Biochemist: The target is an anti-sigma factor antagonist from Bacilli, possibly just one domain of it: MNLQVDLHEENSVQHFKVVGEIDAFTAPVLREKLSEHPVKEGMKAEIDLSDVEYMDSTGLGVFVGYFKQVKESGGQVKITGLSPRLKRLFDITGLDEVMDIEAHKEDKGGFNDATV

The starting antibody Fv, with heavy (HC) and light (LC) chains each numbered sequentially, is: VH: DVQLQESGPSLVKPSQTLSLTCSVTGDSVADGFWSWIRKFPGNRLEYMGYVFPLGITNYNPSLKSRISITRDTSKNQYYLDLNSVTTEDTATYYCANFTLSYWGQGTLVTVSA VL: DIVLTQSPATLSVTPGNSVSLSCRASQSVGRRLHWYQQKSHESPRLLIKYASELMSGIPSRFSGSGSGTDFTLSINSVETEDFGMYFCQQRGLFSQTFGGGTKLEIK

Structure prediction before any mutation:
């Protein structure tokens, strides 16, 4: 079970692409990869989850922690590419309304949030 | 069929630490998103804080210097510690999940000399 | 911090009549506004999540509306079992606050 995290910067935005499964085995790897690029004041990050096949509440914990850290530094985090299954996980936990989330383009009746 | 149950002392003396336990059945504390809430005499509710997976917490600013919410995932429990209590901390304390769709029955804690 | 103001503080109603309870937020909360009922000696019960989504097992005489700063809980044809306290709550990552409550009582 593997997790891959790719990072590139474009237009002063840090773009993270996450591939695979996010669970108790891989969540520490994800946390480490996110922390390899220290949060700076006013930082902008996009986290693309379109190739994440599975995520549980431990994975949500990693993203909540990262989001809090960036927001406390005056930055912004956007999560993109959520499948309907993953978006339901954000819904059930109540996190979809507090994070800047764009639905996958194939979603019907999608919820478009621009919250920070 | 998630169930939460508060336990702890019903009487605490001023300046001591109020310590409560929430025992959870039907769900995993390690994977869950958990809260503490209290209700004062006079029917005012106050959200105290949460603990999320990986030990991530957020506390009501009015309590920040006095509150700690922790977990013991091996016992499937999470805890509230409130330091330096006064009579103004007399309340019914509830544990609940983060969305507040499951609540414990509540436990009255009286702070009195 | 986000302040939720509920009005009226007390609402007296004859069973069979309909009522509306108001909750106003000091700043926009989008649709992240939830409604709870609490009867004497019971834990709060979630009635409506996200302003208008009725929870399973809640009678259809309850409904919610609003977004942003102004929210309403409506009870069509109040029944005797509906008397008690009603609270609104907003929930975000850094802030989770309750309104002061509305007491619904028999007239």
């Amino acid at each position: 079970m593997n997790l891959q995290v790719d990072l590139h910067e474009e237009n002063s935005v840090q773009h993270f692409k996450v591939v695979g499964e996010i669970d108790a085995f891989t969540a520490p790897v994800l946390r480490e990869k996110l922390s390899e690029h220290p949060v700076k004041e006013g930082m902008k990050a996009e986290i693309d989850l379109s190739d994440v096949e599975y995520m549980d509440s431990t994975g949500l914990g990693v993203f909540v922690g990262y989001f809090k850290q960036v927001k406390e530094s005056g930055g912004q985090v956007k999560i993109t590419g959520l499948s309907p299954r993953l978006k339901r996980l954000f819904d059930i936990t109540g996190l979809d309304e507090v994070m800047d989330i764009e639905a996958h383009k194939e979603d019907k009746g999608g919820f478009n949030d621009a919250t920070v | 069929d998630v169930q939460l149950q508060e336990s702890g002392p019903s009487l605490v003396k001023p300046s001591q630490t109020l310590s409560l336990t929430c025992s959870v059945t039907g769900d995993s504390v390690a994977d869950g998103f958990w809260s503490w809430i209290r209700k004062f005499p006079g029917n005012r509710l106050e959200y105290m804080g949460y603990v999320f997976p990986l030990g991530i917490t957020n506390y009501n600013p009015s309590l920040k210097s006095r509150i700690s919410i922790t977990r013991d995932t091996s016992k499937n429990q999470y805890y509230l510690d409130l330091n330096s209590v006064t009579t103004e901390d007399t309340a019914t304390y509830y544990c609940a999940n983060f969305t507040l769709s499951y609540w414990g029955q509540g436990t009255l804690v009286t702070v009195s000399a | 911090d986000i302040v939720l103001t509920q009005s009226p503080a007390t609402l007296s109603v004859t069973p069979g009549n309909s009522v509306s309870l108001s909750c106003r937020a000091s700043q926009s909360v989008g649709r992240r506004l939830h409604w709870y009922q609490q009867k004497s000696h019971e834990s709060p019960r979630l009635l409506i999540k996200y302003a208008s989504e009725l929870m399973s097992g809640i009678p259809s005489r309850f409904s919610g509306s609003g977004s942003g700063t102004d929210f309403t809980l409506s009870i069509n044809s109040v029944e005797t079992e509906d008397f008690g306290m009603y609270f609104c709550q907003q929930r975000g990552l850094f802030s989770q606050t309750f309104g002061g409550g509305t007491k619904l009582e028999i007239k």

Structural biologist: All structures and binding changes here are computed, and none has been confirmed by measurement.

Biochemist: What does HC T57N, in CDR-H2, do?

Structural biologist: It is predicted to weaken binding. Neither the starting design nor this candidate has a reliable placement on the target, so contacts cannot explain the difference. The starting design stays the incumbent.

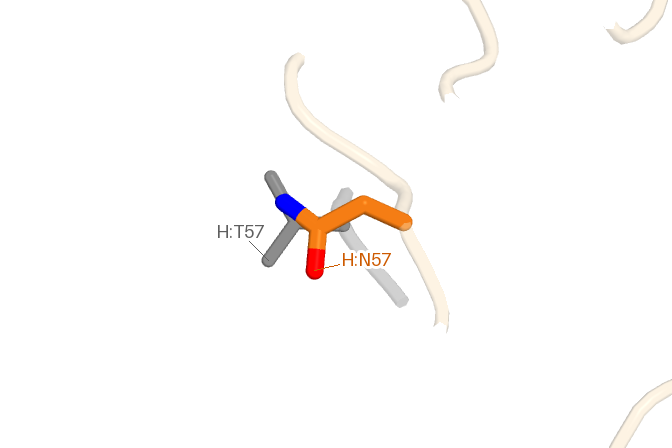
HC T57N has no target residue near enough to draw; in the close-ups, old side chains are gray, new ones orange and target residues blue. The close-ups each come from a single predicted structure, whose polar contacts are dashed; the text counts only contacts that most of the models share.

Biochemist: How about HC Y50R in CDR-H2 with LC R32Y in CDR-L1?

Structural biologist: The pair comes out behind in the prediction and is dropped. The binding geometry remains uncertain, and neither mutation can be singled out.

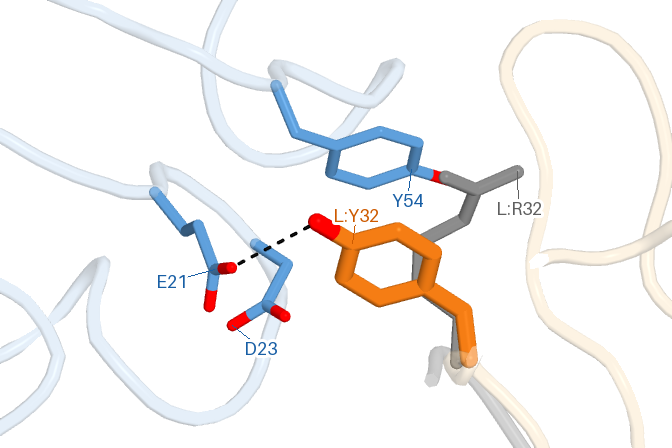
LC R32Y near target E21, D23 and Y54, with the old binder overlaid on the new pose.

Biochemist: And LC R32F alone?

Structural biologist: Predicted binding is weaker, so the arginine stays. Both aromatic replacements remove a positive charge, but without a trustworthy pose I cannot say whether that is the cause.

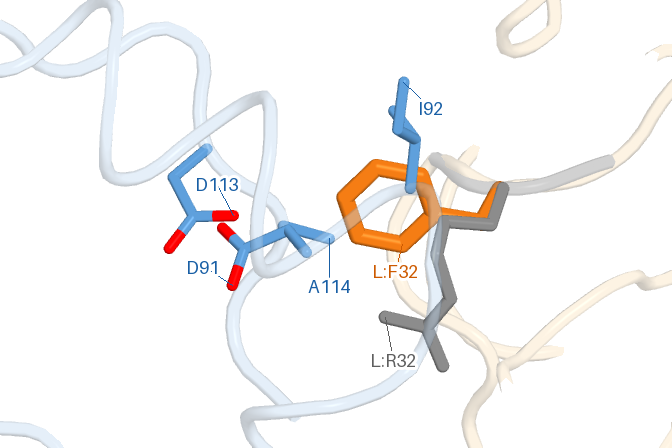
LC R32F near target D91, I92, D113 and A114, with the old binder overlaid on the new pose.

Biochemist: What happens with HC F33P, in CDR-H1?

Structural biologist: It is computed to be favorable and becomes the incumbent. The Fv now has a credible pose, with the proline grazing target T93. So light a contact hardly explains the gain; perhaps proline restrains the loop, or removing the bulky ring lets the surfaces meet.

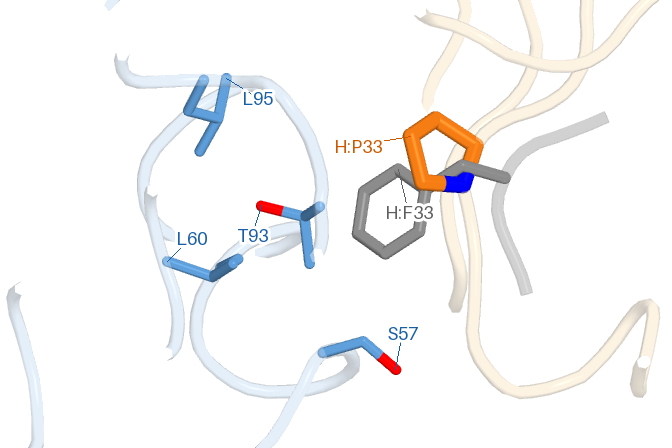
HC F33P among target S57, L60, T93 and L95.

Biochemist: Next, HC P53V in CDR-H2 together with LC Y50W in CDR-L2?

Structural biologist: They are predicted to strengthen binding, and both carry forward. The proline lay against target S57 and T58, while the valine keeps only S57. The tyrosine skimmed target D96 and E97, whereas the broader tryptophan rests against E97.

Elsewhere, the HC A30 backbone gains a hydrogen bond to target S57, LC R32 gains one to the target E97 backbone, and HC P33 meets target L95. HC I56 lets go of target G65, and LC F94 of target F67. The interface seems to resettle, and the credit cannot be divided between the mutations.

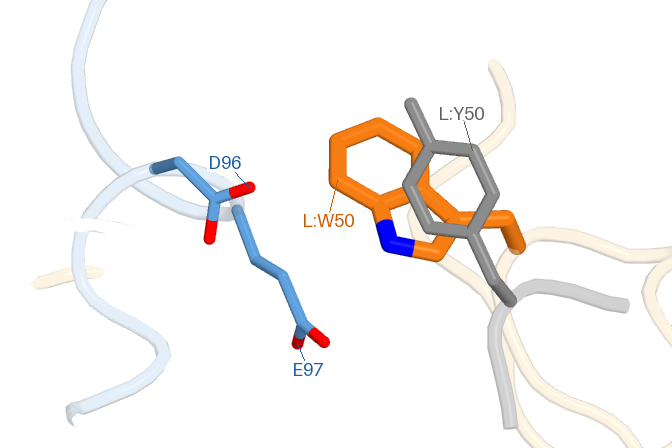
LC Y50W beside target D96 and E97.

Biochemist: Does HC T99N, in CDR-H3, change anything?

Structural biologist: Predicted binding is about the same, so threonine is retained. It brushes target T93, G94 and E97; asparagine brushes only the last two, while LC F94 regains target F67. Either small polar residue appears to fit.

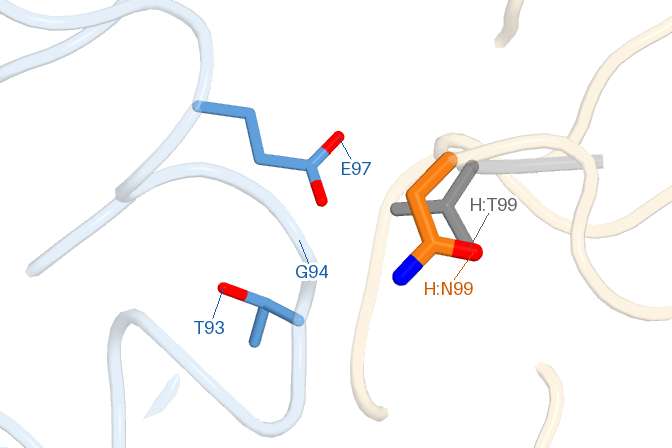
HC T99N near target T93, G94 and E97.

Biochemist: What about LC G92T, in CDR-L3?

Structural biologist: It comes out level in the prediction, and glycine stays. Both residues make only glancing contact with target V98, so the added side chain apparently finds little to grip.

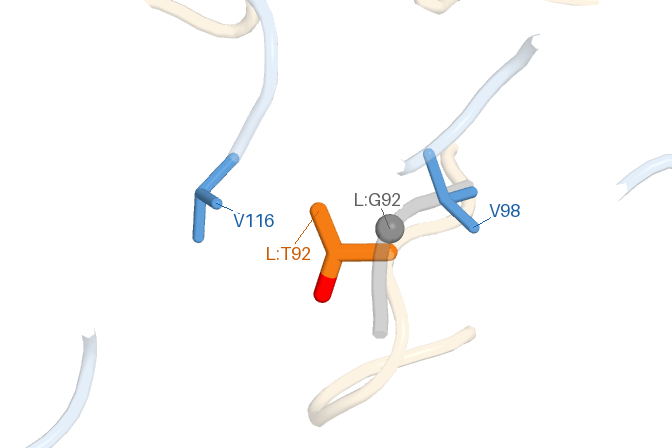
LC G92T near target V98 and V116.

Biochemist: Suppose LC G92D is combined with LC F94W, in the same loop?

Structural biologist: That is computed to be strongly unfavorable, and the incumbent stands. LC G92 was just within reach of target V98, and LC F94 lay along target K68 and K71; now the pose is unreliable. A charge near the valine or an oversized ring could be responsible, but the pair does not separate them.

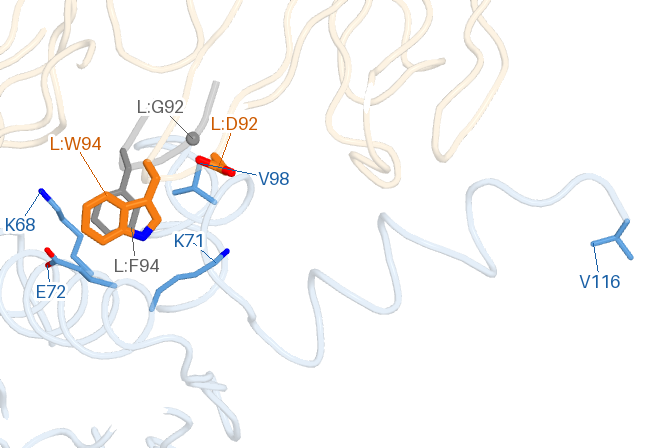
LC G92D and LC F94W with target K68, K71, E72, V98 and V116.

Biochemist: How does HC I56E in CDR-H2 fare with HC F98Y in CDR-H3?

Structural biologist: Predicted binding is much weaker, so neither is kept. The isoleucine sat against target G61 and V64, and the phenylalanine against target G94 and V98. The candidate has no dependable placement. Both mutations bring polar groups to nonpolar contacts, where shedding water is costly, so either might be at fault.

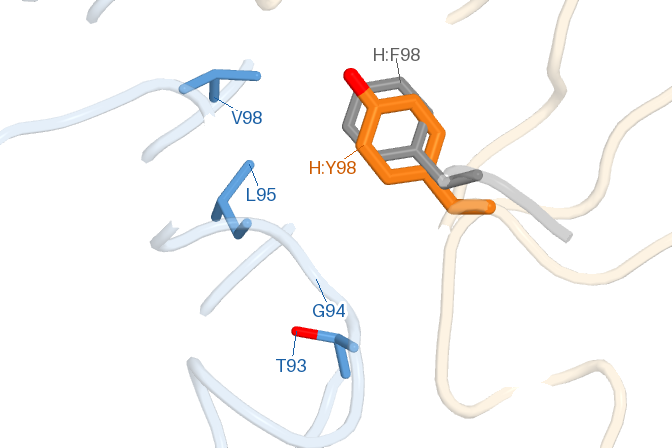
HC F98Y among target T93, G94, L95 and V98.

Biochemist: And HC I56V?

Structural biologist: It comes out ahead in the prediction and takes over as incumbent. Valine, one carbon shorter, keeps target V64 and gives up G61. HC V53 picks up target T58, HC F98 reaches target L95, and HC T99 settles against target E97. In exchange, HC P33 loses target L95, HC L54 loses target G61, and LC R32 loses its hydrogen bond to the target E97 backbone. I infer that a smaller, still nonpolar residue lets CDR-H3 seat more closely.

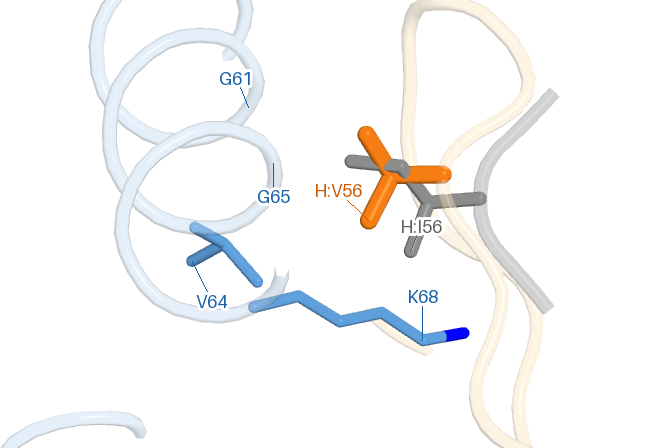
HC I56V near target G61, V64, G65 and K68.

Biochemist: What of HC F52L with HC N58Y, both in CDR-H2?

Structural biologist: The prediction puts them far behind, and they are discarded. HC F52 covered target L60, G61, V64 and L95, while HC N58 only grazed target K68. After the change no convincing pose remains. Losing the ring is a plausible cause, though the added tyrosine may contribute.

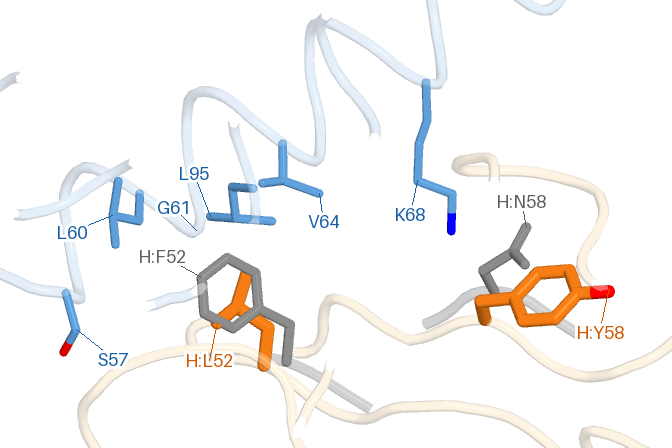
HC F52L and HC N58Y with target S57, L60, G61, V64, K68 and L95.

Biochemist: And HC F52Y alongside HC F98N?

Structural biologist: They are predicted to weaken binding greatly, leaving the incumbent in place. The two phenylalanines shared target L95, with HC F52 also on target L60, G61 and V64, and HC F98 on target G94 and V98. Again the placement becomes uncertain. An added hydroxyl and a small amide may each suit this hydrophobic patch poorly, but their effects are entangled.

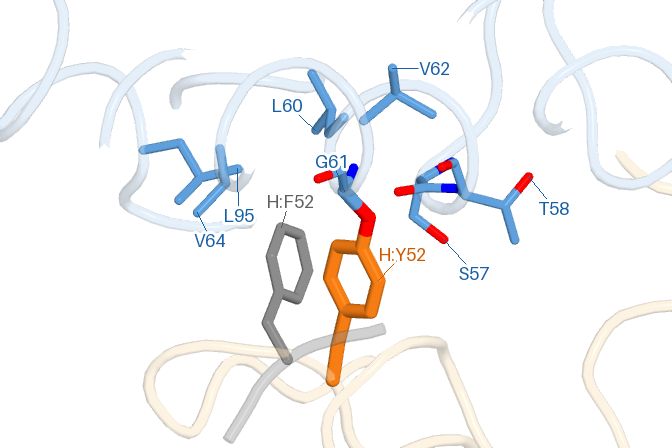
HC F52Y with target S57, L60, G61, V64 and L95.

Biochemist: What does HC G32K do in CDR-H1?

Structural biologist: Predicted binding is stronger, making this the incumbent. Glycine had no persistent contact. Lysine lies along target I92 and T93 and hydrogen bonds to the I92 backbone, so its long carbon chain and polar tip probably both help. HC P33 also settles onto target T93, and HC L54 moves from target R31 to G61. The HC A30 hydrogen bond to target S57 goes, as does the HC V53 contact with target T58.

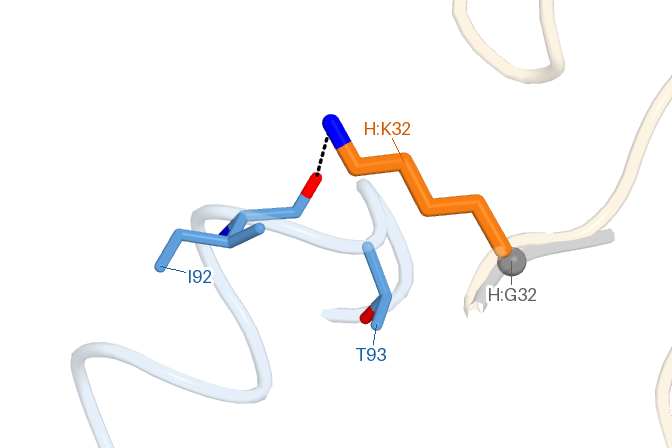
HC G32K beside target I92 and T93.

Biochemist: What about HC F52L by itself?

Structural biologist: It is computed to be unfavorable, so phenylalanine stays. The ring spans target S57, L60, G61, V64 and L95, while leucine reaches only V64. Being hydrophobic seems insufficient: glycine leaves an opening on the target helix that a broad, flat ring can cover.

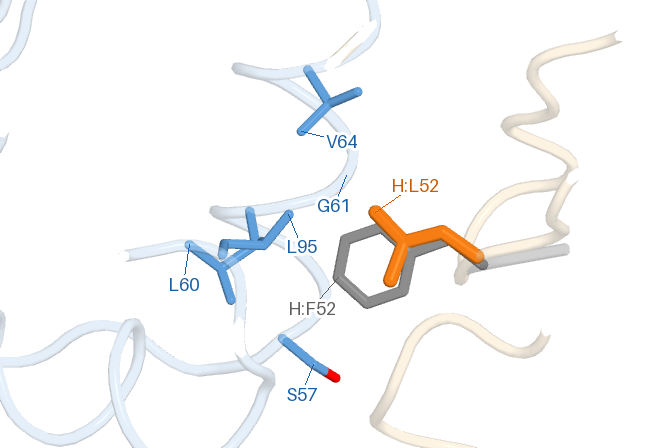
HC F52L among target S57, L60, G61, V64 and L95.

Biochemist: How does HC T99W compare?

Structural biologist: It falls far behind in the prediction and is not adopted. Threonine rests on target G94 and E97, but tryptophan holds no lasting contact. HC K32 and HC P33 both come off target T93, and LC R91 loses its salt bridge to target E97. Since asparagine was tolerated earlier, excess bulk is the likely problem.

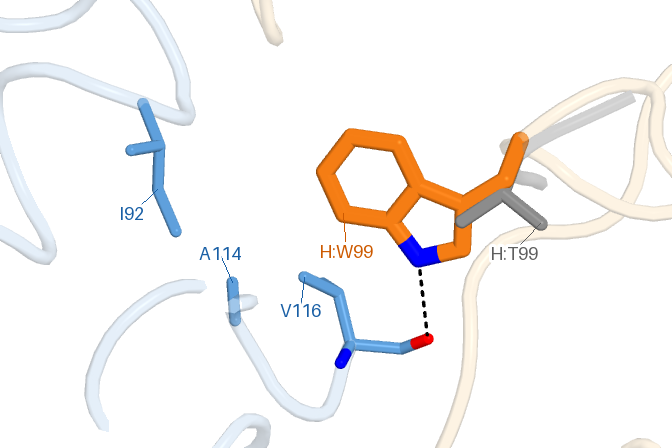
HC T99W near target I92, A114 and V116, with the old binder overlaid on the new pose.

Biochemist: And HC Y50E?

Structural biologist: Predicted binding is far weaker, and tyrosine is kept. It only brushes target V64, and glutamate makes no stable contact. However, HC F52 loses target L60 and G61, and HC V56 shifts from target V64 to G65. HC V53 gains target G61 and LC L93 forms a backbone hydrogen bond with target V98, apparently without compensating. The tyrosine may support its neighbors in a way a charged residue cannot.

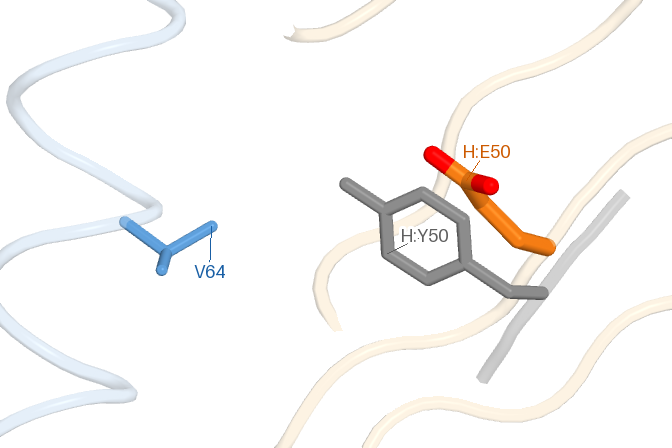
HC Y50E near target V64.

Biochemist: What happens with LC F94R?

Structural biologist: It is computed to be highly unfavorable, so the incumbent holds. Phenylalanine nestles against target V64, F67, K68 and K71. Arginine keeps only K71 and adds E72, while LC L93 picks up target K68. The ring probably suits the nonpolar residues and the lysines' carbon chains, whereas arginine brings positive charge to an already positive spot.

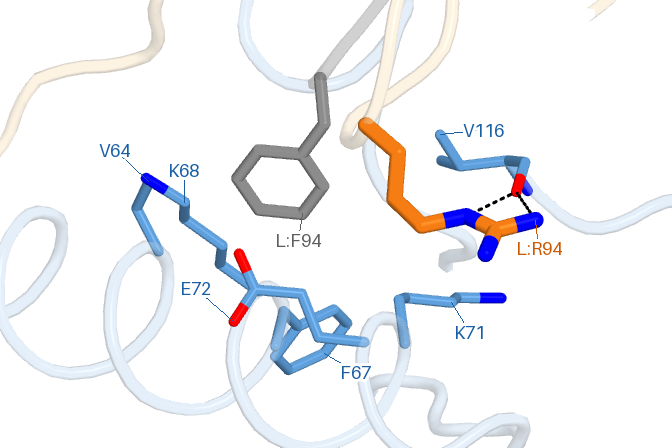
LC F94R with target V64, F67, K68, K71, E72 and V116.

Biochemist: Which design is best overall?

Structural biologist: The one carrying HC G32K, HC F33P, HC P53V, HC I56V and LC Y50W. Its predicted binding is much stronger than the starting design's, and its interface is modelled with confidence.

Its sequence is: VH: DVQLQESGPSLVKPSQTLSLTCSVTGDSVADKPWSWIRKFPGNRLEYMGYVFVLGVTNYNPSLKSRISITRDTSKNQYYLDLNSVTTEDTATYYCANFTLSYWGQGTLVTVSA VL: DIVLTQSPATLSVTPGNSVSLSCRASQSVGRRLHWYQQKSHESPRLLIKWASELMSGIPSRFSGSGSGTDFTLSINSVETEDFGMYFCQQRGLFSQTFGGGTKLEIK

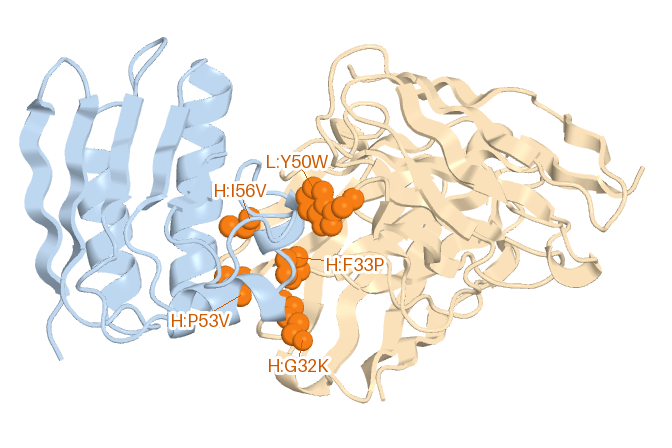
The final complex, with the target pale blue, the binder pale orange and side chains that differ from the start as orange spheres.

Biochemist: So what does this target want from a binder?

Structural biologist: The predictions favor nonpolar coverage of its helical face. That means phenylalanine at HC 52 over target L60, G61, V64 and L95, and at LC 94 against target V64, F67, K68 and K71. HC F98 covers target G94, L95 and V98, though it was changed only in pairs, and LC L93 adds packing on target V64, F67 and V98. Compact residues suit the surroundings: proline at HC 33, valine at HC 56 and a small polar side chain at HC 99.

Polar contacts complete the modelled interface. HC K32 reaches the target I92 backbone, and HC D31 hydrogen bonds to target S57. LC K49 and LC R91 form salt bridges with target E97, on which LC W50 rests, and LC R32 pairs with target D100.

The predictions argue against shrinking HC F52, putting a bulky ring at HC 99, replacing LC R32 with an aromatic, or placing a charge at HC 50 or LC 94. They favor keeping the hydrophobic contacts uncharged and directing positive side chains toward target E97 and D100.